User: How does a binder grip a site that mixes lysines and glutamates, which are costly to strip of water, with hydrophobic side chains and loop backbone? The target is a ribosomal protein of the eL8/eL30/eS12/Gadd45 family from Candidatus Woesearchaeota, and the binder is a nanobody.

Target: MKKAGAKGIKAEKIKEYLDQRRLVIGTDRTISSLKRGRLEAVFITTNTPERVIKDIRHYAGISNAKVVPLKIPNEEFGIVCKKQYPISVAGVVKA

Starting nanobody: QVQLQESGGGLVQAGGSLRLSCAASGSTSSINIMGWYRQAPGKEREFVAGINSEGTTLYADSVKGRFTISRDNDTVYLQMNSLKPEDTAVYYCAALILLGGNLDEKPRYWGQGTQVTVSS

Co-folded model of the target and the binder:
């Protein structure tokens, strides 16, 4: 549950992460970065495979990274990230 | 509130073309991504094509090179060329709301769908 007047993840914030080169894109790269403790947050989509979600939650729990379930499918998230391919998982590198 | 109205569906012979349109009305200034999904009988709804306000496009592999998505303000178009019987489906317009909205909430609206039937 989100806090009142606080934080949801907006497309503008995703674009900001992209401009700052803080967005790690793709399942393998994101899990690798999670295992190394480099991420503060990980985004998953409505059609991210369940086995991938379980892995993400496992490693994010160990590294204390926030898991943010988006309400859009990977096709639309790819477009949000300005890519011409679907994105099921992406992570935000610690500042 | 956003309402989406599809048009342009119909019956066409294989190899033919159709152009689908989707007009958005209501609070449309918040729409960032518009796109098309389709659902054939007995199958799950699948992504066809999408386009954002900056012109970034994405196509399903099954339609690349044959379908072209384009956008003029709050109207999105899908030009469907070289149609095949397997393209037969109900085509649904979708709009993703970004202004003031959050990607981790319910960010999308659907049209009612328009039937496309491709005969061999």
């Amino acid at each position: 549950m989100k806090k009142a007047g606080a934080k949801g993840i907006k497309a503008e914030k995703i674009k900001e992460y992209l401009d700052q080169r803080r967005l790690v894109i793709g399942t393998d790269r994101t899990i690798s970065s999670l295992k190394r403790g480099r991420l503060e947050a990980v985004f998953i989509t409505t059609n991210t495979p369940e086995r991938v979600i379980k892995d993400i939650r496992h490693y994010a729990g160990i590294s204390n990274a926030k898991v943010v379930p988006l309400k859009i499918p990977n096709e639309e998230f790819g477009i949000v990230c300005k890519k011409q391919y679907p994105i099921s998982v992406a992570g935000v590198v610690k500042a | 509130q956003v309402q989406l109205q599809e048009s342009g569906g119909g019956l066409v012979q294989a190899g033919g073309s159709l152009r689908l349109s989707c007009a958005a009305s209501g609070s449309t200034s918040s729409i960032n991504i518009m796109g098309w999904y389709r659902q054939a009988p007995g199958k799950e709804r699948e992504f066809v094509a999408g386009i954002n306000s900056e012109g970034t496009t994405l196509y399903a592999d099954s339609v690349k090179g044959r379908f072209t998505i384009s956008r003029d303000n709050d109207t999105v178009y899908l030009q469907m060329n070289s149609l095949k019987p397997e393209d037969t489906a109900v085509y649904y317009c979708a709009a993703l709301i970004l202004l003031g909205g959050n990607l981790d909430e319910k960010p999308r609206y659907w049209g009612q769908g328009t039937q496309v039937t491709v005969s061999s």

Expert: It has to cover nonpolar surface while leaving buried polar groups with partners. All the structures and binding effects I describe are predictions, with no measurement behind them. Numbering runs sequentially along each chain, without an antibody scheme. Each mutant is compared with the current lead, initially the starting nanobody.

User: Is G100S expected to increase affinity for the target?

Expert: No, essentially no change is expected. Neither glycine nor serine at this CDR3 position holds a steady target contact, so the added hydroxyl apparently has little to do. The mutation is not kept.

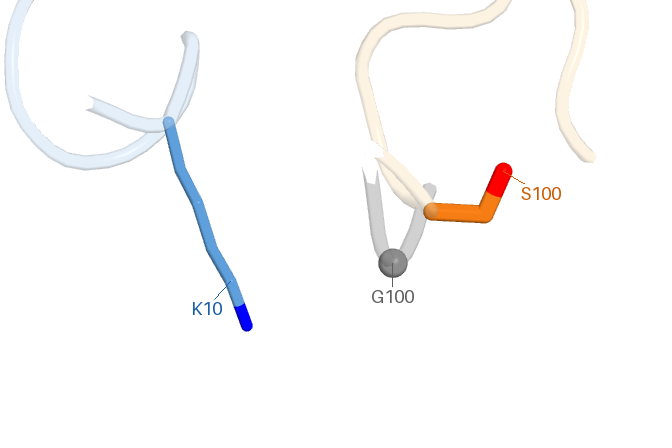
G100S near target Lys10, with the old side chain in gray, the new one in orange and target residues in blue. In every panel, a dashed line is a polar contact in that particular model; only those that persist from model to model count as bonds in the text.

User: With G100Y+R108K, does the binder become less sticky?

Expert: Yes, it is predicted to be far less sticky, and the pair is dropped. In the lead, CDR3's Gly100 has no stable contact and Arg108 forms a salt bridge with target Glu76. The mutant yields no reliable bound structure, so this result alone cannot say which mutation is responsible.

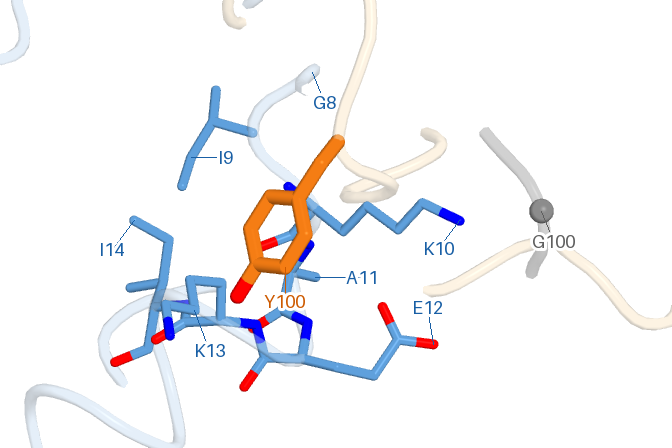
G100Y overlaid on the starting pose, beside target residues Gly8 through Ile14.

User: If G50W were made, would binding suffer?

Expert: Yes, predicted binding would suffer badly, so the glycine stays. Gly50 in CDR2 only grazes target Ile79, and with tryptophan no dependable complex emerges. I infer that there is too little room for an indole ring against this helix.

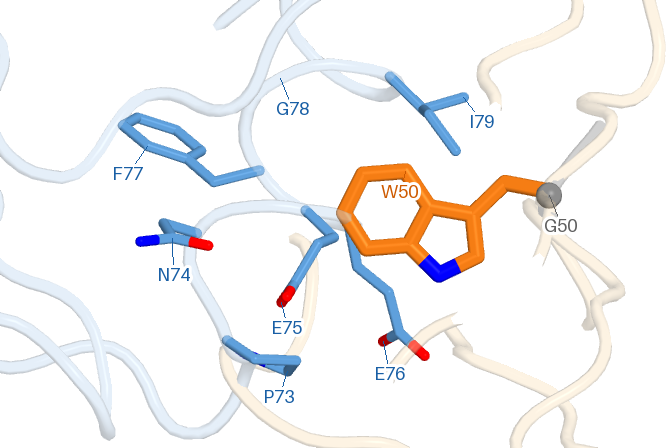
G50W overlaid on the starting pose, beside target residues Pro73 through Ile79.

User: Tell me what N32D+K106P does to affinity.

Expert: It raises predicted affinity, and this mutant becomes the current lead. In CDR1, Asn32 only brushes target Lys15, whereas Asp32 forms a salt bridge with it. In CDR3, Lys106 has no steady partner, whereas Pro106 rests against target Ile72. The binder's Gly100 also gains a backbone hydrogen bond to target Glu12. Charge pairing and added nonpolar contact are both plausible causes, and their shares cannot be separated.

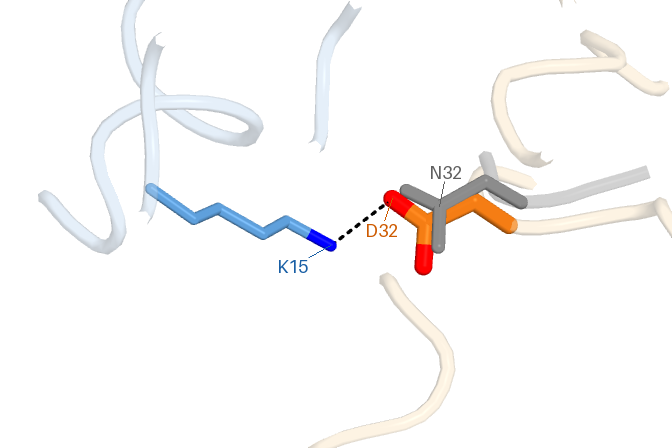
N32D and target Lys15.

User: Is R108K alone a neutral change as far as binding goes?

Expert: No, it is predicted to be strongly beneficial, and it joins the lead. Arg108's salt bridge with target Glu76 disappears, and Lys108 finds no steady contact, so the local contacts do not explain the gain. Elsewhere, binder Ile33, Leu96 and Ile97 pick up target Val80, Glu76 and Ile72, respectively, while some other contacts lapse. Perhaps the smaller lysine lets the loops settle differently. This also points to tyrosine as the trouble in G100Y+R108K, although the background differs.

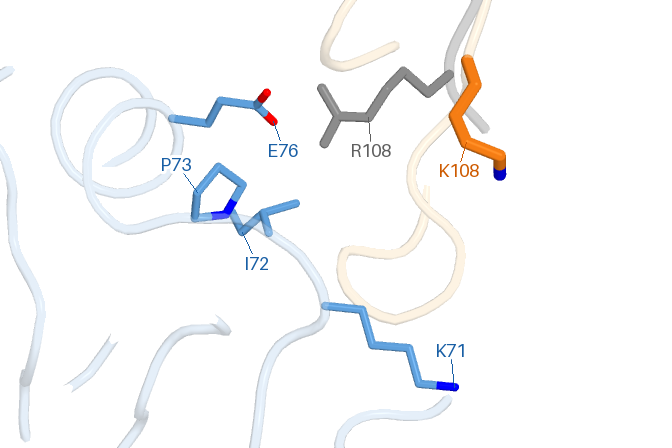
R108K with target Lys71, Ile72, Pro73 and Glu76.

User: Is D104P expected to increase affinity?

Expert: No, a decrease is expected, and the lead stands. Asp104 in CDR3 hydrogen-bonds to the backbone of target Lys7, while Pro104 instead makes a main-chain hydrogen bond with target Lys71. Binder Leu96 and Ile97 lose their contacts with target Glu76 and Ile72. Proline's restricted backbone may pull the loop out of its favored shape.

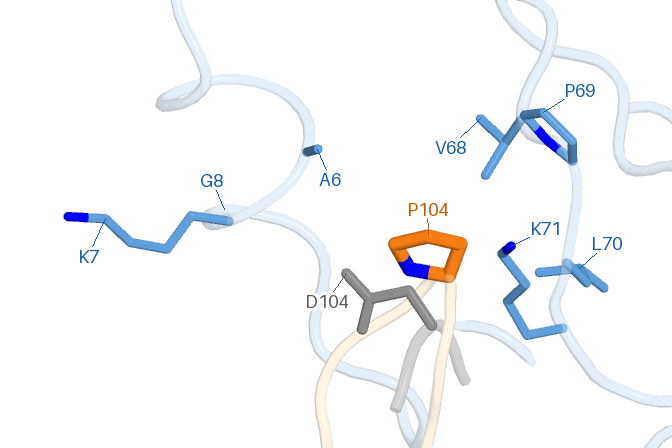
D104P with target Ala6 through Gly8 and Val68 through Lys71.

User: Does I97Q make the binder less sticky?

Expert: Yes, less sticky in the predictions, so it is set aside. Ile97 in CDR3 lies against target Ile72, but Gln97 has no lasting contact. A polar amide is probably a poor substitute on this hydrophobic patch, and a new hydrogen bond from binder Thr57 to target Gln84 does not make up for it.

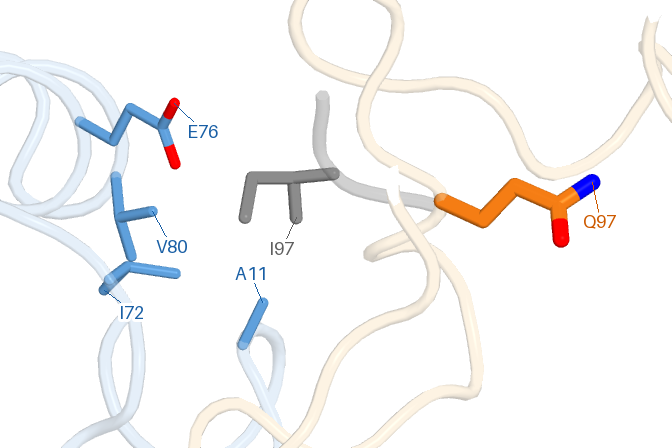
I97Q with target Ala11, Ile72, Glu76 and Val80.

User: If D32Y were made, would binding suffer?

Expert: Yes, modelled binding would suffer severely, so Asp32 remains. Tyrosine leans on target Lys15 and Val80 but cannot form the salt bridge with Lys15. Neighboring binder Ile33 loses target Val80, and Leu96 and Ile97 lose contacts too. The ring likely disturbs nearby packing as well as removing a complementary charge.

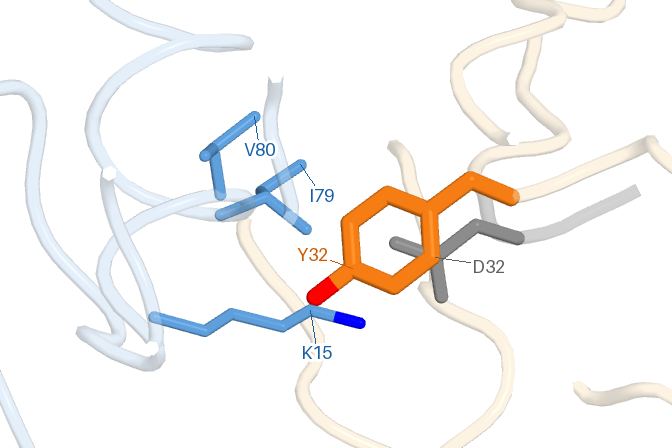
D32Y with target Lys15, Ile79 and Val80.

User: What does I33V+N102L do to affinity?

Expert: It lowers predicted affinity sharply, and neither mutation is kept. Ile33 in CDR1 spans target Ile79 and Val80, while the shorter valine reaches only Ile79. In CDR3, Leu102 preserves Asn102's contact with target Gly8 but cannot reproduce its hydrogen bond to target Lys10. Either loss could matter.

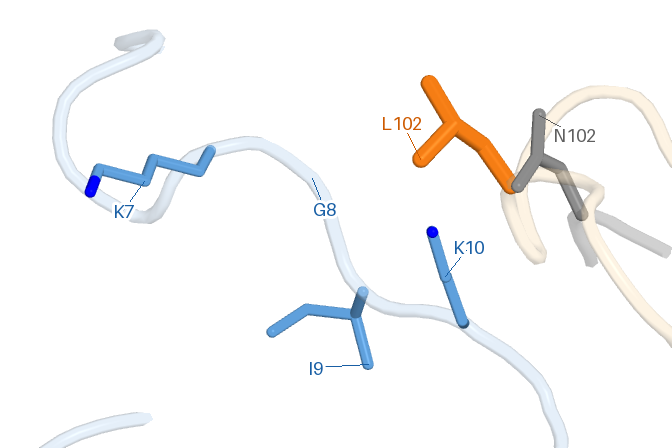
N102L with target Lys7, Gly8, Ile9 and Lys10.

User: Is L58D+P106F neutral for binding?

Expert: No, it is predicted to be highly detrimental, and the lead is unchanged. Leu58 in CDR2 nestles among target Glu75, Ile79, Gln84, Tyr85 and Pro86. Aspartate retains only Ile79 and Tyr85, and brings a negative charge near Glu75. Phe106 keeps Pro106's contact with target Ile72 and exchanges Lys71 for Ala11 and Leu70. Burying a carboxylate looks costly, but the bulkier CDR3 residue could also contribute.

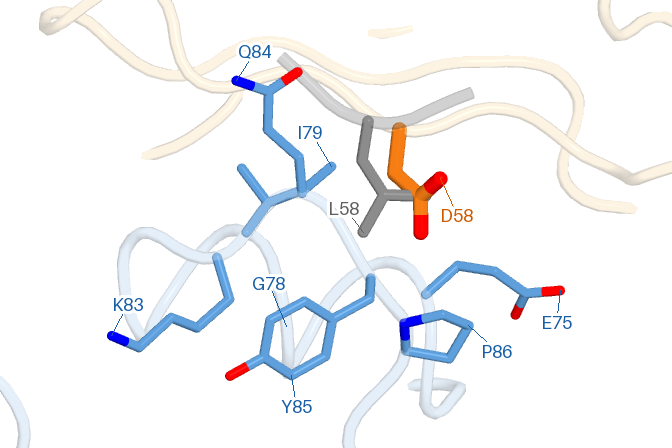
L58D with target Glu75, Ile79, Gln84, Tyr85 and Pro86.

User: Is D104L expected to increase affinity?

Expert: Yes, an increase is expected, and this mutant becomes the current lead. It trades Asp104's hydrogen bond to the backbone of target Lys7 for nonpolar contact with target Ile9 and Leu70. Binder Ile97 gains target Val80, and Asn102 switches its hydrogen bond from target Lys10 to the backbone of Ile9. Leucine plausibly covers hydrophobic surface without the constraint that proline imposes here.

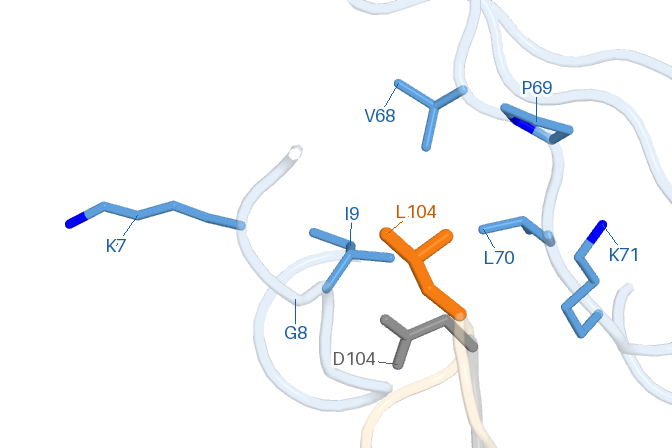
D104L with target Lys7 through Ile9 and Val68 through Lys71.

User: With L58Y, does the binder become less sticky?

Expert: Yes, far less sticky by prediction, so it is not adopted. Leucine fits between the target's Glu75 and Ile79 on one side and its Gln84 to Pro86 loop on the other. With tyrosine, no trustworthy binding arrangement appears. The long, rigid ring probably exceeds the available space.

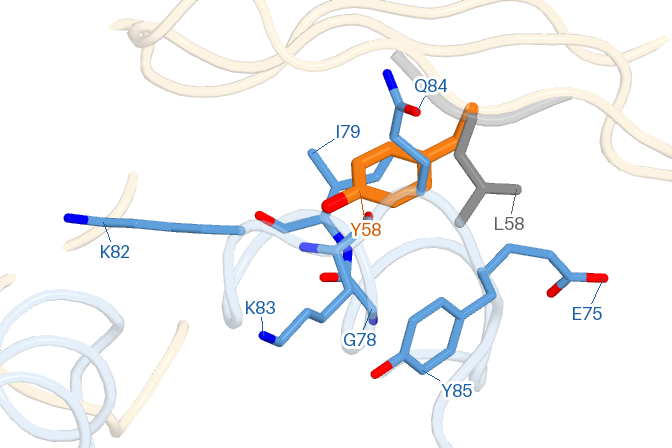
L58Y overlaid on the lead's pose, with target Glu75, Gly78, Ile79 and Lys82 through Tyr85.

User: If L58G were made, would binding suffer?

Expert: Yes, computed binding would suffer, though less than with tyrosine, and Leu58 stays. Glycine gives up leucine's contacts apart from a faint touch on target Ile79. The salt bridge that Lys108 makes with target Glu76 in the current lead also goes. Together, the substitutions at position 58 suggest a hollow suited to a medium-sized aliphatic side chain.

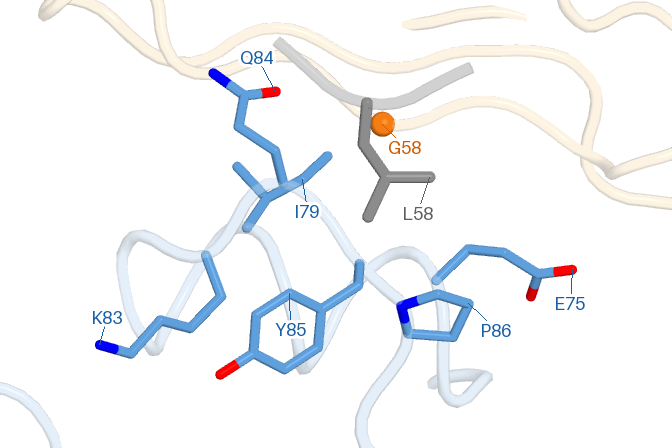
L58G with target Glu75, Ile79 and Lys83 through Pro86.

User: Tell me what L99I does to affinity.

Expert: It leaves predicted affinity about the same, so the lead keeps leucine. Both isomers only skim target Glu12 from CDR3, and the other contacts hold. Branching seems to matter little at such a peripheral spot.

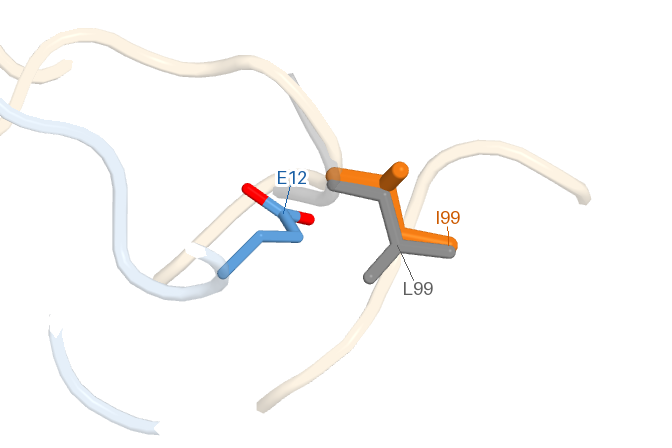
L99I and target Glu12.

User: Is I33M+L99V a neutral change?

Expert: No, it is predicted to be very detrimental, and it is discarded. Met33 keeps target Ile79 but swaps Ile33's contact with Val80 for Glu76. Val99, like leucine, hardly meets target Glu12. Binder Ile97 also comes away from target Ile72 and Val80. Since position 99 tolerates isoleucine, methionine is the likelier cause, though no single mutant confirms that.

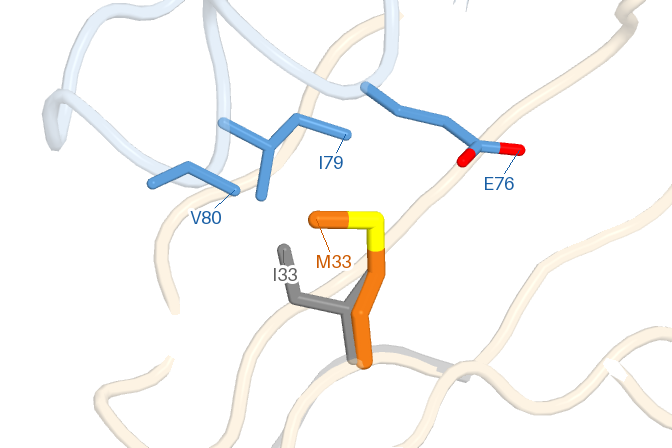
I33M with target Glu76, Ile79 and Val80.

User: Is L103F expected to increase affinity?

Expert: No, a large decrease is expected, and Leu103 is retained. This CDR3 residue makes main-chain hydrogen bonds with target Ile9 and Lys71, and sits against Ile9, Lys10 and Ile72. Phenylalanine still touches Ile9 and Lys10 but loses Ile72 and those hydrogen bonds. Binder Asn102 loses its bond to the Ile9 backbone as well. The larger ring probably pushes the loop's main chain away from its partners.

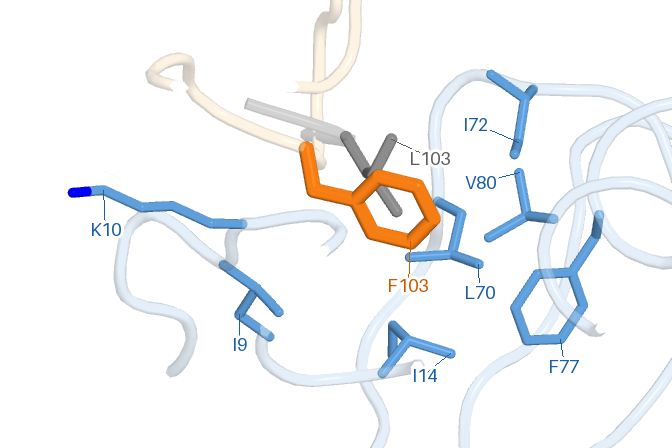
L103F with target Ile9, Lys10, Ile14, Leu70, Ile72, Phe77 and Val80.

User: Which design comes out best, and what does this target want from a binder?

Expert: The best carries N32D+D104L+K106P+R108K. It is predicted to bind far better than the starting nanobody, with a confidently modelled interface.

Final nanobody: QVQLQESGGGLVQAGGSLRLSCAASGSTSSIDIMGWYRQAPGKEREFVAGINSEGTTLYADSVKGRFTISRDNDTVYLQMNSLKPEDTAVYYCAALILLGGNLLEPPKYWGQGTQVTVSS

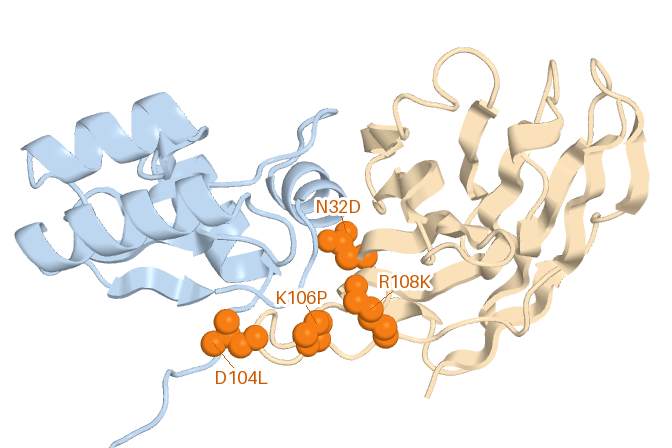
The whole final complex, with the target in pale blue, the binder in pale orange and side chains that differ from the start as orange spheres.

The predictions favor closely fitted aliphatic side chains with polar partners around them. In CDR3, Leu103 anchors the loop through main-chain bonds to target Ile9 and Lys71, Leu104 covers target Ile9 and Leu70, and Ile97 meets target Ile72 and Val80. Leu58 fills the hollow by target Ile79 and Tyr85. Ile33 on target Ile79 and Val80, Pro106 on target Ile72 and Asn102 at the target's Ile9 backbone also look useful, though none is tested alone.

Among the charges, the predictions favor aspartate at binder position 32, facing target Lys15, and lysine over arginine at 108, near target Glu76, which also accepts a hydrogen bond from framework Tyr37. Conservative changes at binder positions 99 and 100 make little difference.

They disfavor aromatic rings at binder positions 32, 50, 58 and 103, and probably 100, along with glycine at 58, glutamine at 97 and proline at 104.